# Fitting a nanobody to a bacterial toxin

The site on this bacterial toxin posed a problem of mixed chemistry: arginines and lysines lay among aliphatic and aromatic side chains. Burying a charge is costly unless polar partners replace the surrounding water, whereas nonpolar surfaces call for a close fit. All structures and binding effects described here were computed, not measured.

Target sequence: MARFEYNSEKSKTNKERHGIDFDEARELWEGTHVIIPAKNVLGENRYAILGLVRKRVHMAIYTERGAGIRIISCHKADKRWVNLYEKSIKG

Starting nanobody: QVQLQESGGGLVQPGGSLRLSCAASGLSDGVNLMSWYRQAPGKERELVATTLDILGFTQYADSVKGRFTISRDNAKNTVSLQMNSLKPEDTAVYYCNLQLIPSPGGEEYWGQGTQVTVSS

In silico complex, binder last:
């Protein structure tokens, strides 16, 4: 089981803006998902993950912290990202 | 800071062709998704085509498949839309859109739009 960490105030803000907090966002890693390569930010690589939360495609931005995952943001994916997810899981 | 500039719109007869271009400036390092949307009068803005700067991923609206081709010049941060076999229903303002990855909150940037009119 992956270890998750995050800033609690950012999780609260994410819930207010996007309807999802970072505890709920953990579901992205539990099912079939797609990882998008990311840029280096302040010496840390960032990634995007596409997966399902409550049966809807979401995107989260995260970074790796040791063996753990630090969630930075999460929101419902628009149809461009939904299409990418669907194509990727089929092939 | 990120700015998008579209060009290439105009008036064309049915069956004709146009090539739209969108140049992005102010980009930081990262992965970006660049898209063309269009909006006809009285209609909602709709996705036409999109491309990711990695993975070779492209997608098209069903209504334009086989007629439109999106292409990308990563060295110039420019995306183009080659529009062939144009129809009156392609008449719309075409907008360039960029989503920068990773960006907290999924930030998007829009150009000002360029008019495409397909008419006899």
């Amino acid at each position: 089981m992956a270890r998750f960490e995050y800033n609690s105030e950012k999780s609260k803000t994410n819930k207010e803006r996007h309807g999802i907090d970072f505890d709920e966002a953990r579901e992205l890693w539990e099912g079939t998902h797609v990882i998008i390569p990311a840029k280096n930010v302040l010496g840390e690589n960032r990634y995007a993950i596409l997966g399902l939360v409550r049966k809807r495609v979401h995107m989260a931005i995260y970074t790796e912290r040791g063996a753990g995952i630090r969630i930075i943001s999460c929101h419902k994916a628009d149809k461009r990202w939904v299409n990418l997810y669907e194509k990727s899981i089929k092939g | 800071q990120v700015q998008l500039q579209e060009s290439g719109g105009g008036l064309v007869q049915p069956g004709g062709s146009l090539r739209l271009s969108c140049a992005a400036s102010g980009l930081s390092d990262g992965v970006n998704l660049m898209s063309w949307y269009r909006q006809a009068p009285g209609k909602e803005r709709e996705l036409v085509a999109t491309t990711l700067d990695i993975l070779g991923f492209t997608q098209y609206a069903d209504s334009v498949k086989g007629r439109f081709t999106i292409s990308r010049d990563n060295a110039k941060n420019t995306v183009s839309l080659q529009m062939n076999s144009l129809k009156p229903e392609d008449t719309a303002v075409y907008y360039c859109n960029l989503q920068l990855i990773p960006s907290p909150g999924g930030e998007e940037y829009w150009g000002q739009g360029t008019q495409v009119t397909v008419s006899s």

Residues are numbered sequentially along each chain, not by an antibody convention. Each variant was built on, and compared with, the best design so far, called the parent sequence.

## 1. V31L/L33R/F57Y

Introduced into the parent sequence, V31L/L33R/F57Y greatly impaired predicted binding, leaving no reliable pose. The nanobody's Leu33, in CDR1, had packed against the toxin's Arg80 and Trp81, and its Phe57 against Asn83, Leu84 and Lys87. An arginine at 33 might have repelled Arg80, although no substitution was tested alone.

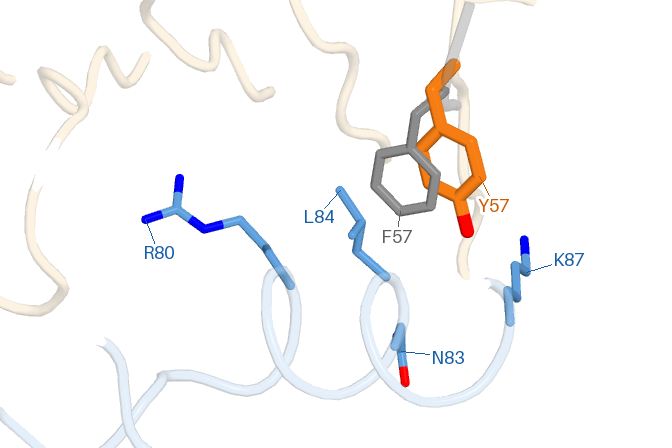
F57Y, laid onto the earlier pose near toxin Arg80, Asn83, Leu84 and Lys87, with the old side chain gray, the new one orange and target residues blue. Each close-up shows one of several predicted models, with close polar atoms joined by dashes; the text goes by what most predictions agree on, which may be fewer bonds.

## 2. S35N

Checked computationally, S35N looked like a downgrade. The nanobody's Ser35, in CDR1, had hydrogen-bonded to the toxin's Arg80, and with asparagine no dependable pose emerged. An amide can also accept hydrogen bonds, so the site probably required serine's smaller size or particular geometry.

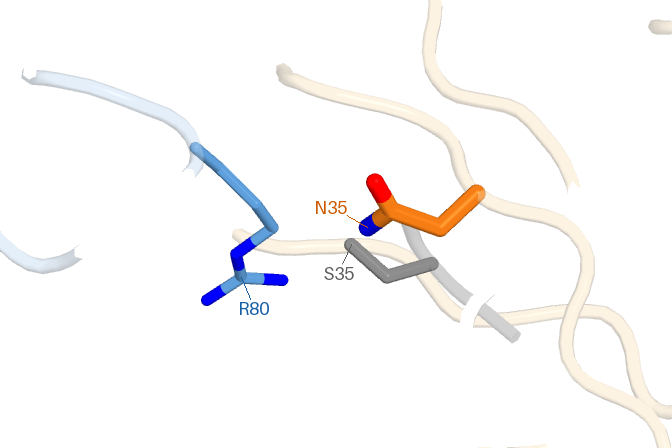
S35N beside toxin Arg80.

## 3. S35R/L52M/N97Q

S35R/L52M/N97Q was predicted to cause a severe impairment, and its placement was uncertain. The nanobody's Ser35 and Asn97 had both hydrogen-bonded to toxin Arg80, while its Leu52 lay against Trp81. Making one of Arg80's partners positive and lengthening the other plausibly spoiled that arrangement.

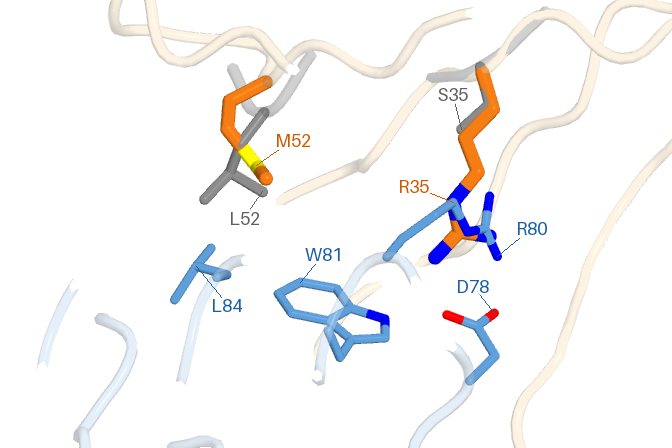
L52M and S35R, laid onto the earlier pose near toxin Asp78, Arg80, Trp81 and Leu84.

## 4. L33G/T50G/N97P

L33G/T50G/N97P was strongly unfavorable in the model and yielded no credible complex. All three nanobody residues had contacted toxin Arg80. The glycines removed packing surface and proline removed a hydrogen-bonding amide, probably leaving the arginine poorly enclosed.

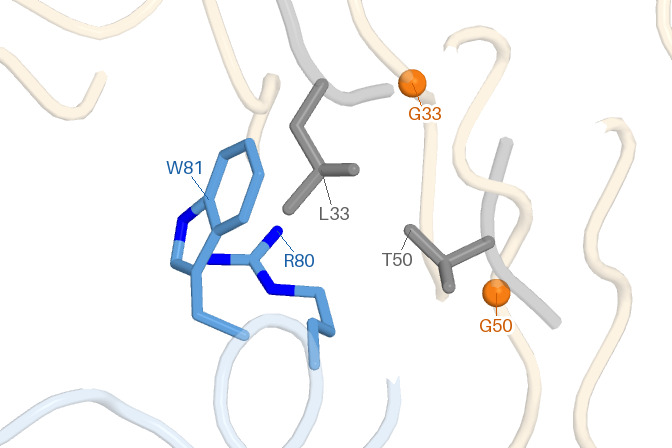
L33G and T50G near toxin Arg80 and Trp81.

## 5. D29E/S35R/T50K

For D29E/S35R/T50K, predicted affinity fell far below that of the parent sequence, with no trustworthy pose. The nanobody's Asp29 had bonded to toxin Lys39 through its backbone, which glutamate retains. The likelier difficulty was the positive charge introduced at 35 and 50, both neighbors of toxin Arg80.

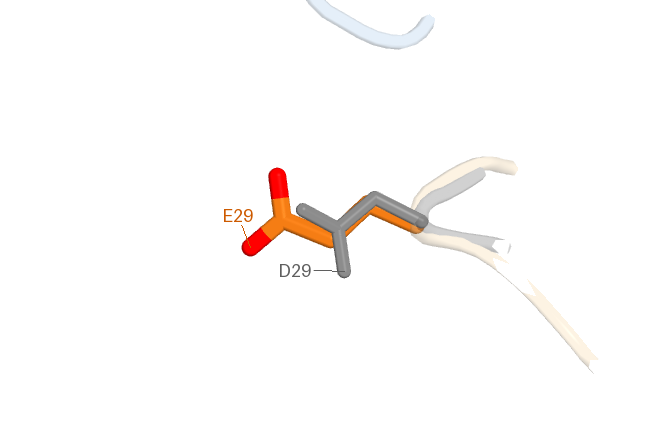
D29E, laid onto the earlier pose, with no toxin residue close enough to draw.

## 6. I54N

Swapped into the parent sequence, I54N left predicted binding essentially unchanged. Ile54, in CDR2, had only grazed the toxin's Ile36 and Pro37, and asparagine made no lasting contact. The bond from nanobody Asp29 to toxin Lys39 also disappeared, suggesting that neither interaction contributed much.

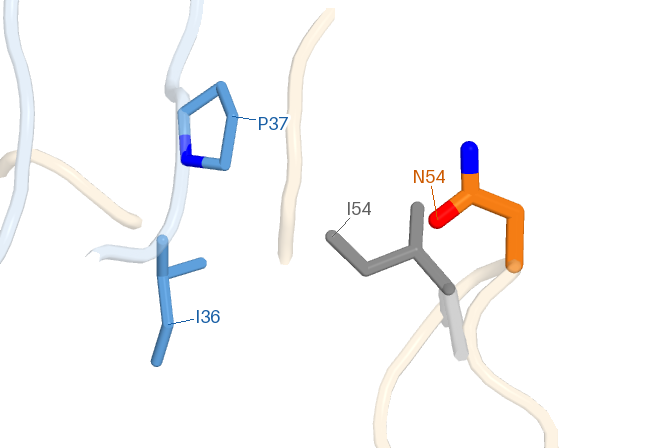
I54N near toxin Ile36 and Pro37.

## 7. V31F/L33Y/P102W

On computation, V31F/L33Y/P102W appeared to be a major downgrade and could not be placed reliably. The nanobody's Val31 had brushed toxin Ile36 and Pro37, while its Pro102, in CDR3, had rested against Ala38, Lys39, Arg46 and Ile61. Adding three aromatic rings may have overfilled the interface.

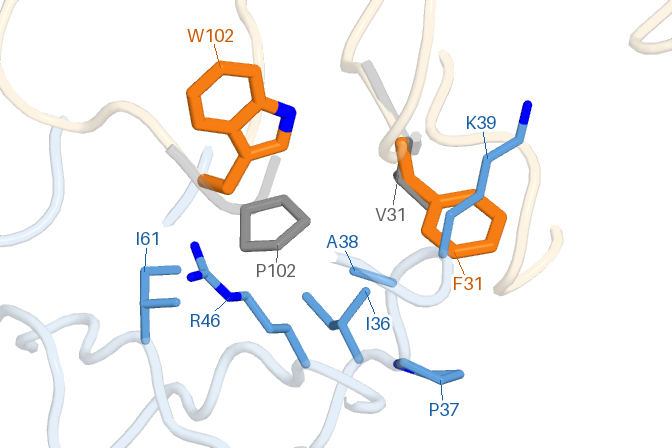
P102W and V31F near toxin Ile36, Pro37, Ala38, Lys39, Arg46 and Ile61.

## 8. V31I/L33Y

V31I/L33Y brought a large predicted impairment, again without a settled pose. Valine to isoleucine was a modest change at a lightly contacting position. Suspicion therefore fell on the nanobody's Tyr33, whose rigid ring may not have fitted where leucine had met toxin Arg80 and Trp81.

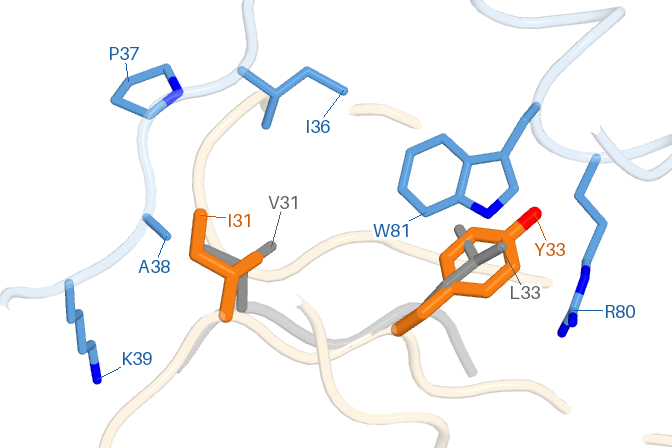
L33Y and V31I near toxin Ile36, Pro37, Ala38, Lys39, Arg80 and Trp81.

## 9. P102L

P102L was favorable in the model and entered the parent sequence. Leucine kept proline's packing against toxin Ala38 and Arg46, gave up Lys39 and Ile61, and formed a backbone hydrogen bond to Arg46. Replacing proline frees a backbone NH and relaxes the loop, either of which might have helped. The gain came despite losses elsewhere, including nanobody Tyr37's hydrogen bond to toxin Arg80.

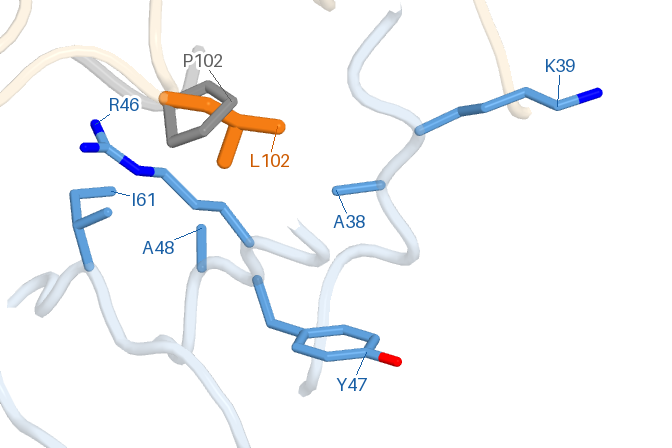
P102L among toxin Ala38, Lys39, Arg46 and Ile61.

## 10. F57Y/N97G/P104K

Computed affinity declined steeply with F57Y/N97G/P104K, and no convincing pose remained. Glycine removed the nanobody amide that had bonded to toxin Arg80, while lysine introduced positive charge where proline had skimmed toxin Arg46. Either could have been costly, as could the added hydroxyl at 57, beside toxin Leu84.

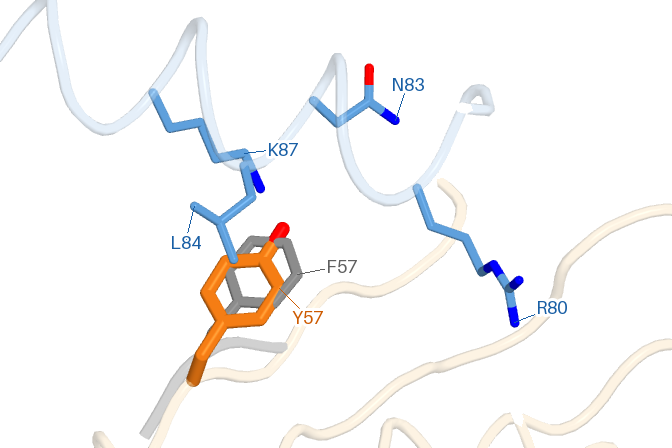
F57Y near toxin Arg80, Asn83, Leu84 and Lys87.

## 11. V31N/L52F

Placed in the parent sequence, V31N/L52F improved predicted binding, and both substitutions were carried forward. The nanobody's Val31 had by then packed on toxin Ala38; asparagine kept that contact, added Lys39 and hydrogen-bonded to its backbone. Phe52 traded leucine's packing on toxin Trp81 for glancing contacts with Ile36, Pro37 and Trp81. The new hydrogen bond seemed the likelier source of the gain.

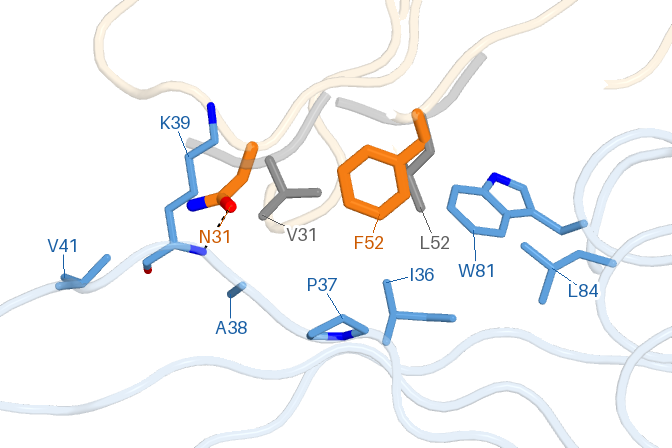
V31N and L52F near toxin Ile36, Pro37, Ala38, Lys39 and Trp81.

## 12. F52N

Checked computationally, F52N made no appreciable difference and was not retained. Asparagine lost the ring's light contacts, while the nanobody's Leu55 gained packing on toxin Trp81 and its Gln99 bonded to Arg80. Phe52 thus appeared dispensable, perhaps because other residues compensated.

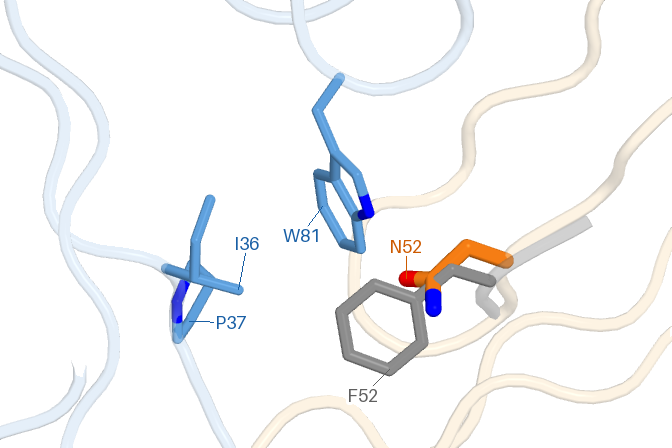
F52N near toxin Ile36, Pro37 and Trp81.

## 13. P104I/G106E

P104I/G106E was predicted to weaken binding greatly. In CDR3, Glu106 gained packing and a hydrogen bond with toxin His75, but Ile104 lost proline's packing on toxin Ile72. The nanobody's Gly105 also lost its backbone bond to toxin Ser73, and its Asn31 no longer packed on Ala38. The new contacts apparently could not offset a disturbed loop.

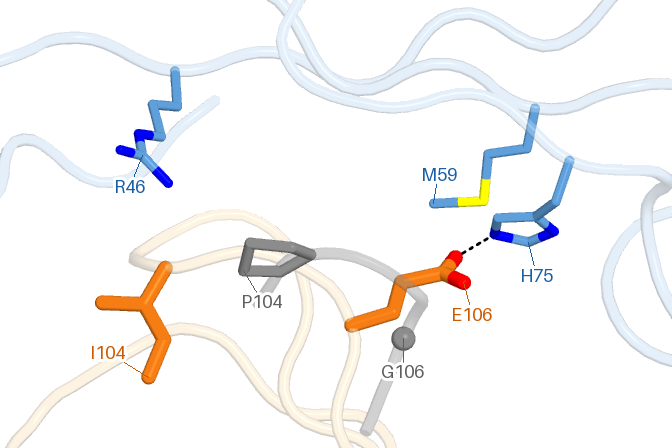
P104I and G106E near toxin Arg46, Met59 and His75, with the old binder laid onto the new pose.

## 14. S103P/G105I

S103P/G105I was highly unfavorable in the model. Position 103 still touched the toxin only lightly, and Ile105 lost glycine's backbone bond to toxin Ser73. Hydrogen bonds from nanobody Asn31 to toxin Lys39 and from Leu102 to Arg46 vanished too. Proline and a β-branched residue both restrict the backbone, and may have distorted CDR3.

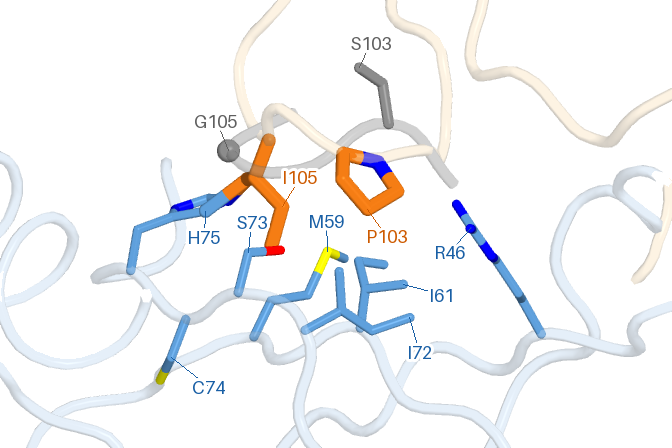
G105I and S103P near toxin Arg46, Ile61, Ser73 and His75.

## 15. N31K

Predicted affinity dropped sharply with N31K. Lysine preserved neither asparagine's packing on toxin Ala38 and Lys39 nor its bond to the Lys39 backbone, and new packing by nanobody Ile54 and Leu102 did not compensate. This single substitution suggested that a short, neutral amide suited the loop far better than a long cation beside another lysine.

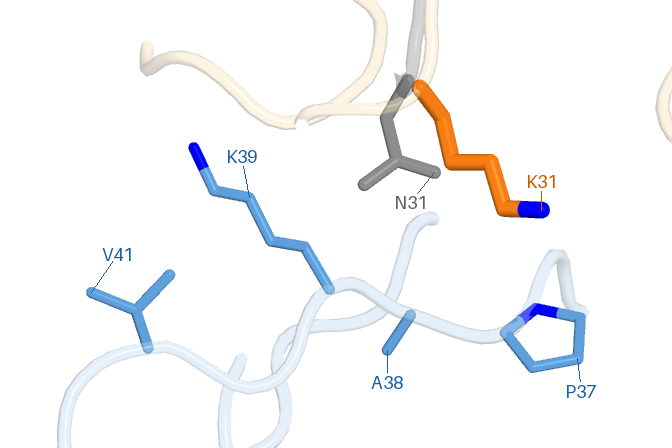
N31K near toxin Pro37, Ala38, Lys39 and Val41.

## 16. Q99L/I101L/G105D

Added to the parent sequence, Q99L/I101L/G105D strengthened predicted binding, and all three CDR3 substitutions were kept. Leu99 exchanged glutamine's hydrogen bond to toxin Trp81 for packing on Asp78, Arg80 and Trp81. Leu101 extended isoleucine's contact with Trp81 to the toxin's nonpolar Ile36, Ala38, Ala48 and Met59.

The nanobody's Asp105 gave up the bond to toxin Ser73 but formed a salt bridge with Arg17 and a hydrogen bond with His18, to which its own Pro104 backbone also bonded. Better burial and charge pairing plausibly outweighed the lost hydrogen bonds, including Leu102's to toxin Arg46, although the contributions could not be separated.

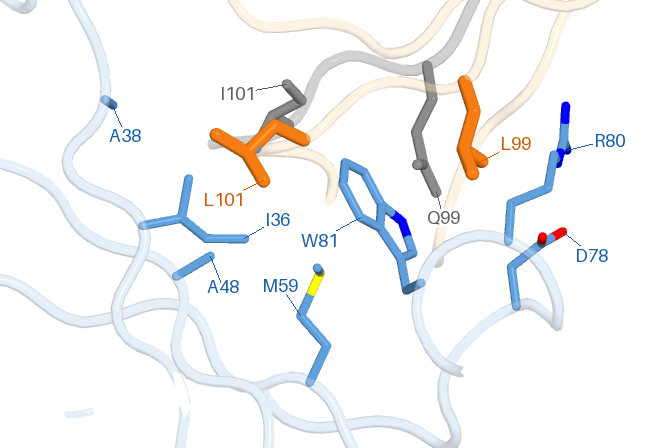
I101L and Q99L among toxin Ile36, Ala38, Ala48, Met59, Asp78, Arg80 and Trp81.

## 17. S35G/F57W/L99F

In the calculation, S35G/F57W/L99F looked like a severe downgrade. Gly35 lost serine's bond to toxin Arg80, and Trp57 kept Leu84 but lost Asn83 and Lys87. Phe99 reached toxin Met59 in place of Asp78. The nanobody's framework residues Tyr37 and Leu47 also lost contact with Arg80, suggesting that the pocket around it had opened.

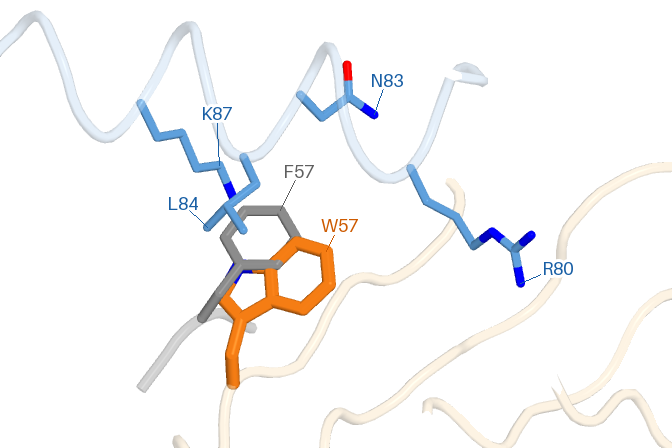
F57W near toxin Arg80, Asn83, Leu84 and Lys87.

## 18. G30D/E108S

G30D/E108S was predicted to be roughly neutral and was not adopted. Nanobody position 30 made no sustained contact with either residue. Its Glu108 had formed a salt bridge with toxin Arg80 while lying close to the like-charged Asp78. Serine removed both attraction and repulsion, which may have cancelled.

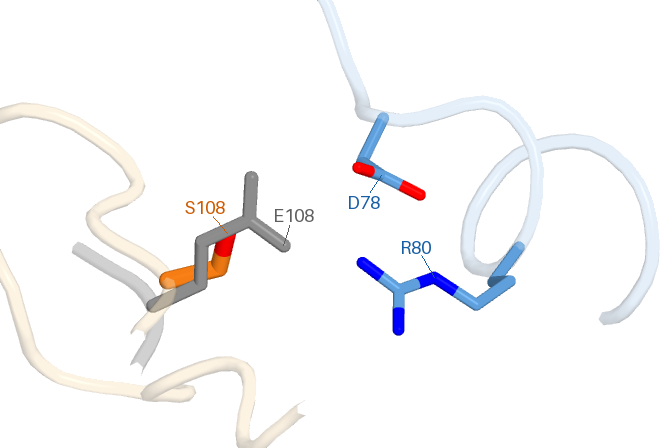
E108S near toxin Asp78 and Arg80.

## What the target favored

The best design was variant 16, carrying V31N/L52F/Q99L/I101L/P102L/G105D. Its interface was modelled with confidence, and its predicted binding far exceeded that of the starting nanobody.

Final sequence: QVQLQESGGGLVQPGGSLRLSCAASGLSDGNNLMSWYRQAPGKERELVATTFDILGFTQYADSVKGRFTISRDNAKNTVSLQMNSLKPEDTAVYYCNLLLLLSPDGEEYWGQGTQVTVSS

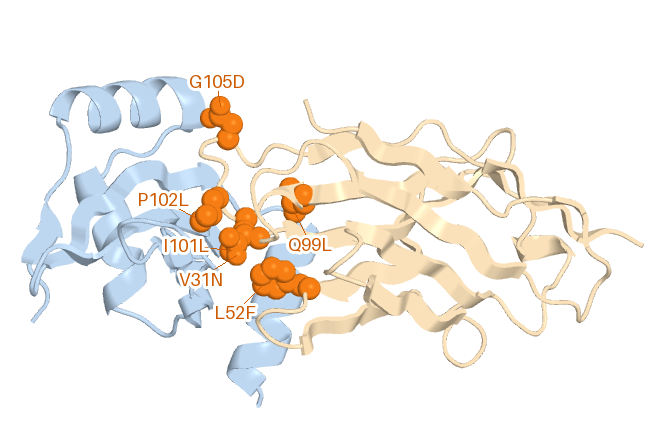
The final complex, with the toxin pale blue, the nanobody pale orange and side chains that differ from the start as orange spheres.

The predictions favored enclosing the toxin's helical Arg80 with neutral hydrogen-bonding partners, namely the nanobody's Ser35, Tyr37 and Asn97. Leucines at binder positions 33 and 99 covered toxin Arg80 and Trp81, while those at 101 and 102 reached the adjoining strands and loop. The binder's Phe57 lay along the helix bearing Leu84. Polar residues were favored where they met a specific partner: binder Asn31 at the toxin's Lys39 backbone, and binder Asp105 at Arg17 and His18. Binder positions 52, 54 and 108 were more tolerant.

The predictions argued against positive charge near the toxin's Arg80 or Lys39, and against replacing the binder's Ser35. With less certainty, since these changes came in combinations, they also disfavored replacing its Leu33, Phe57 or Asn97, and placing β-branched residues or additional prolines at the tip of CDR3.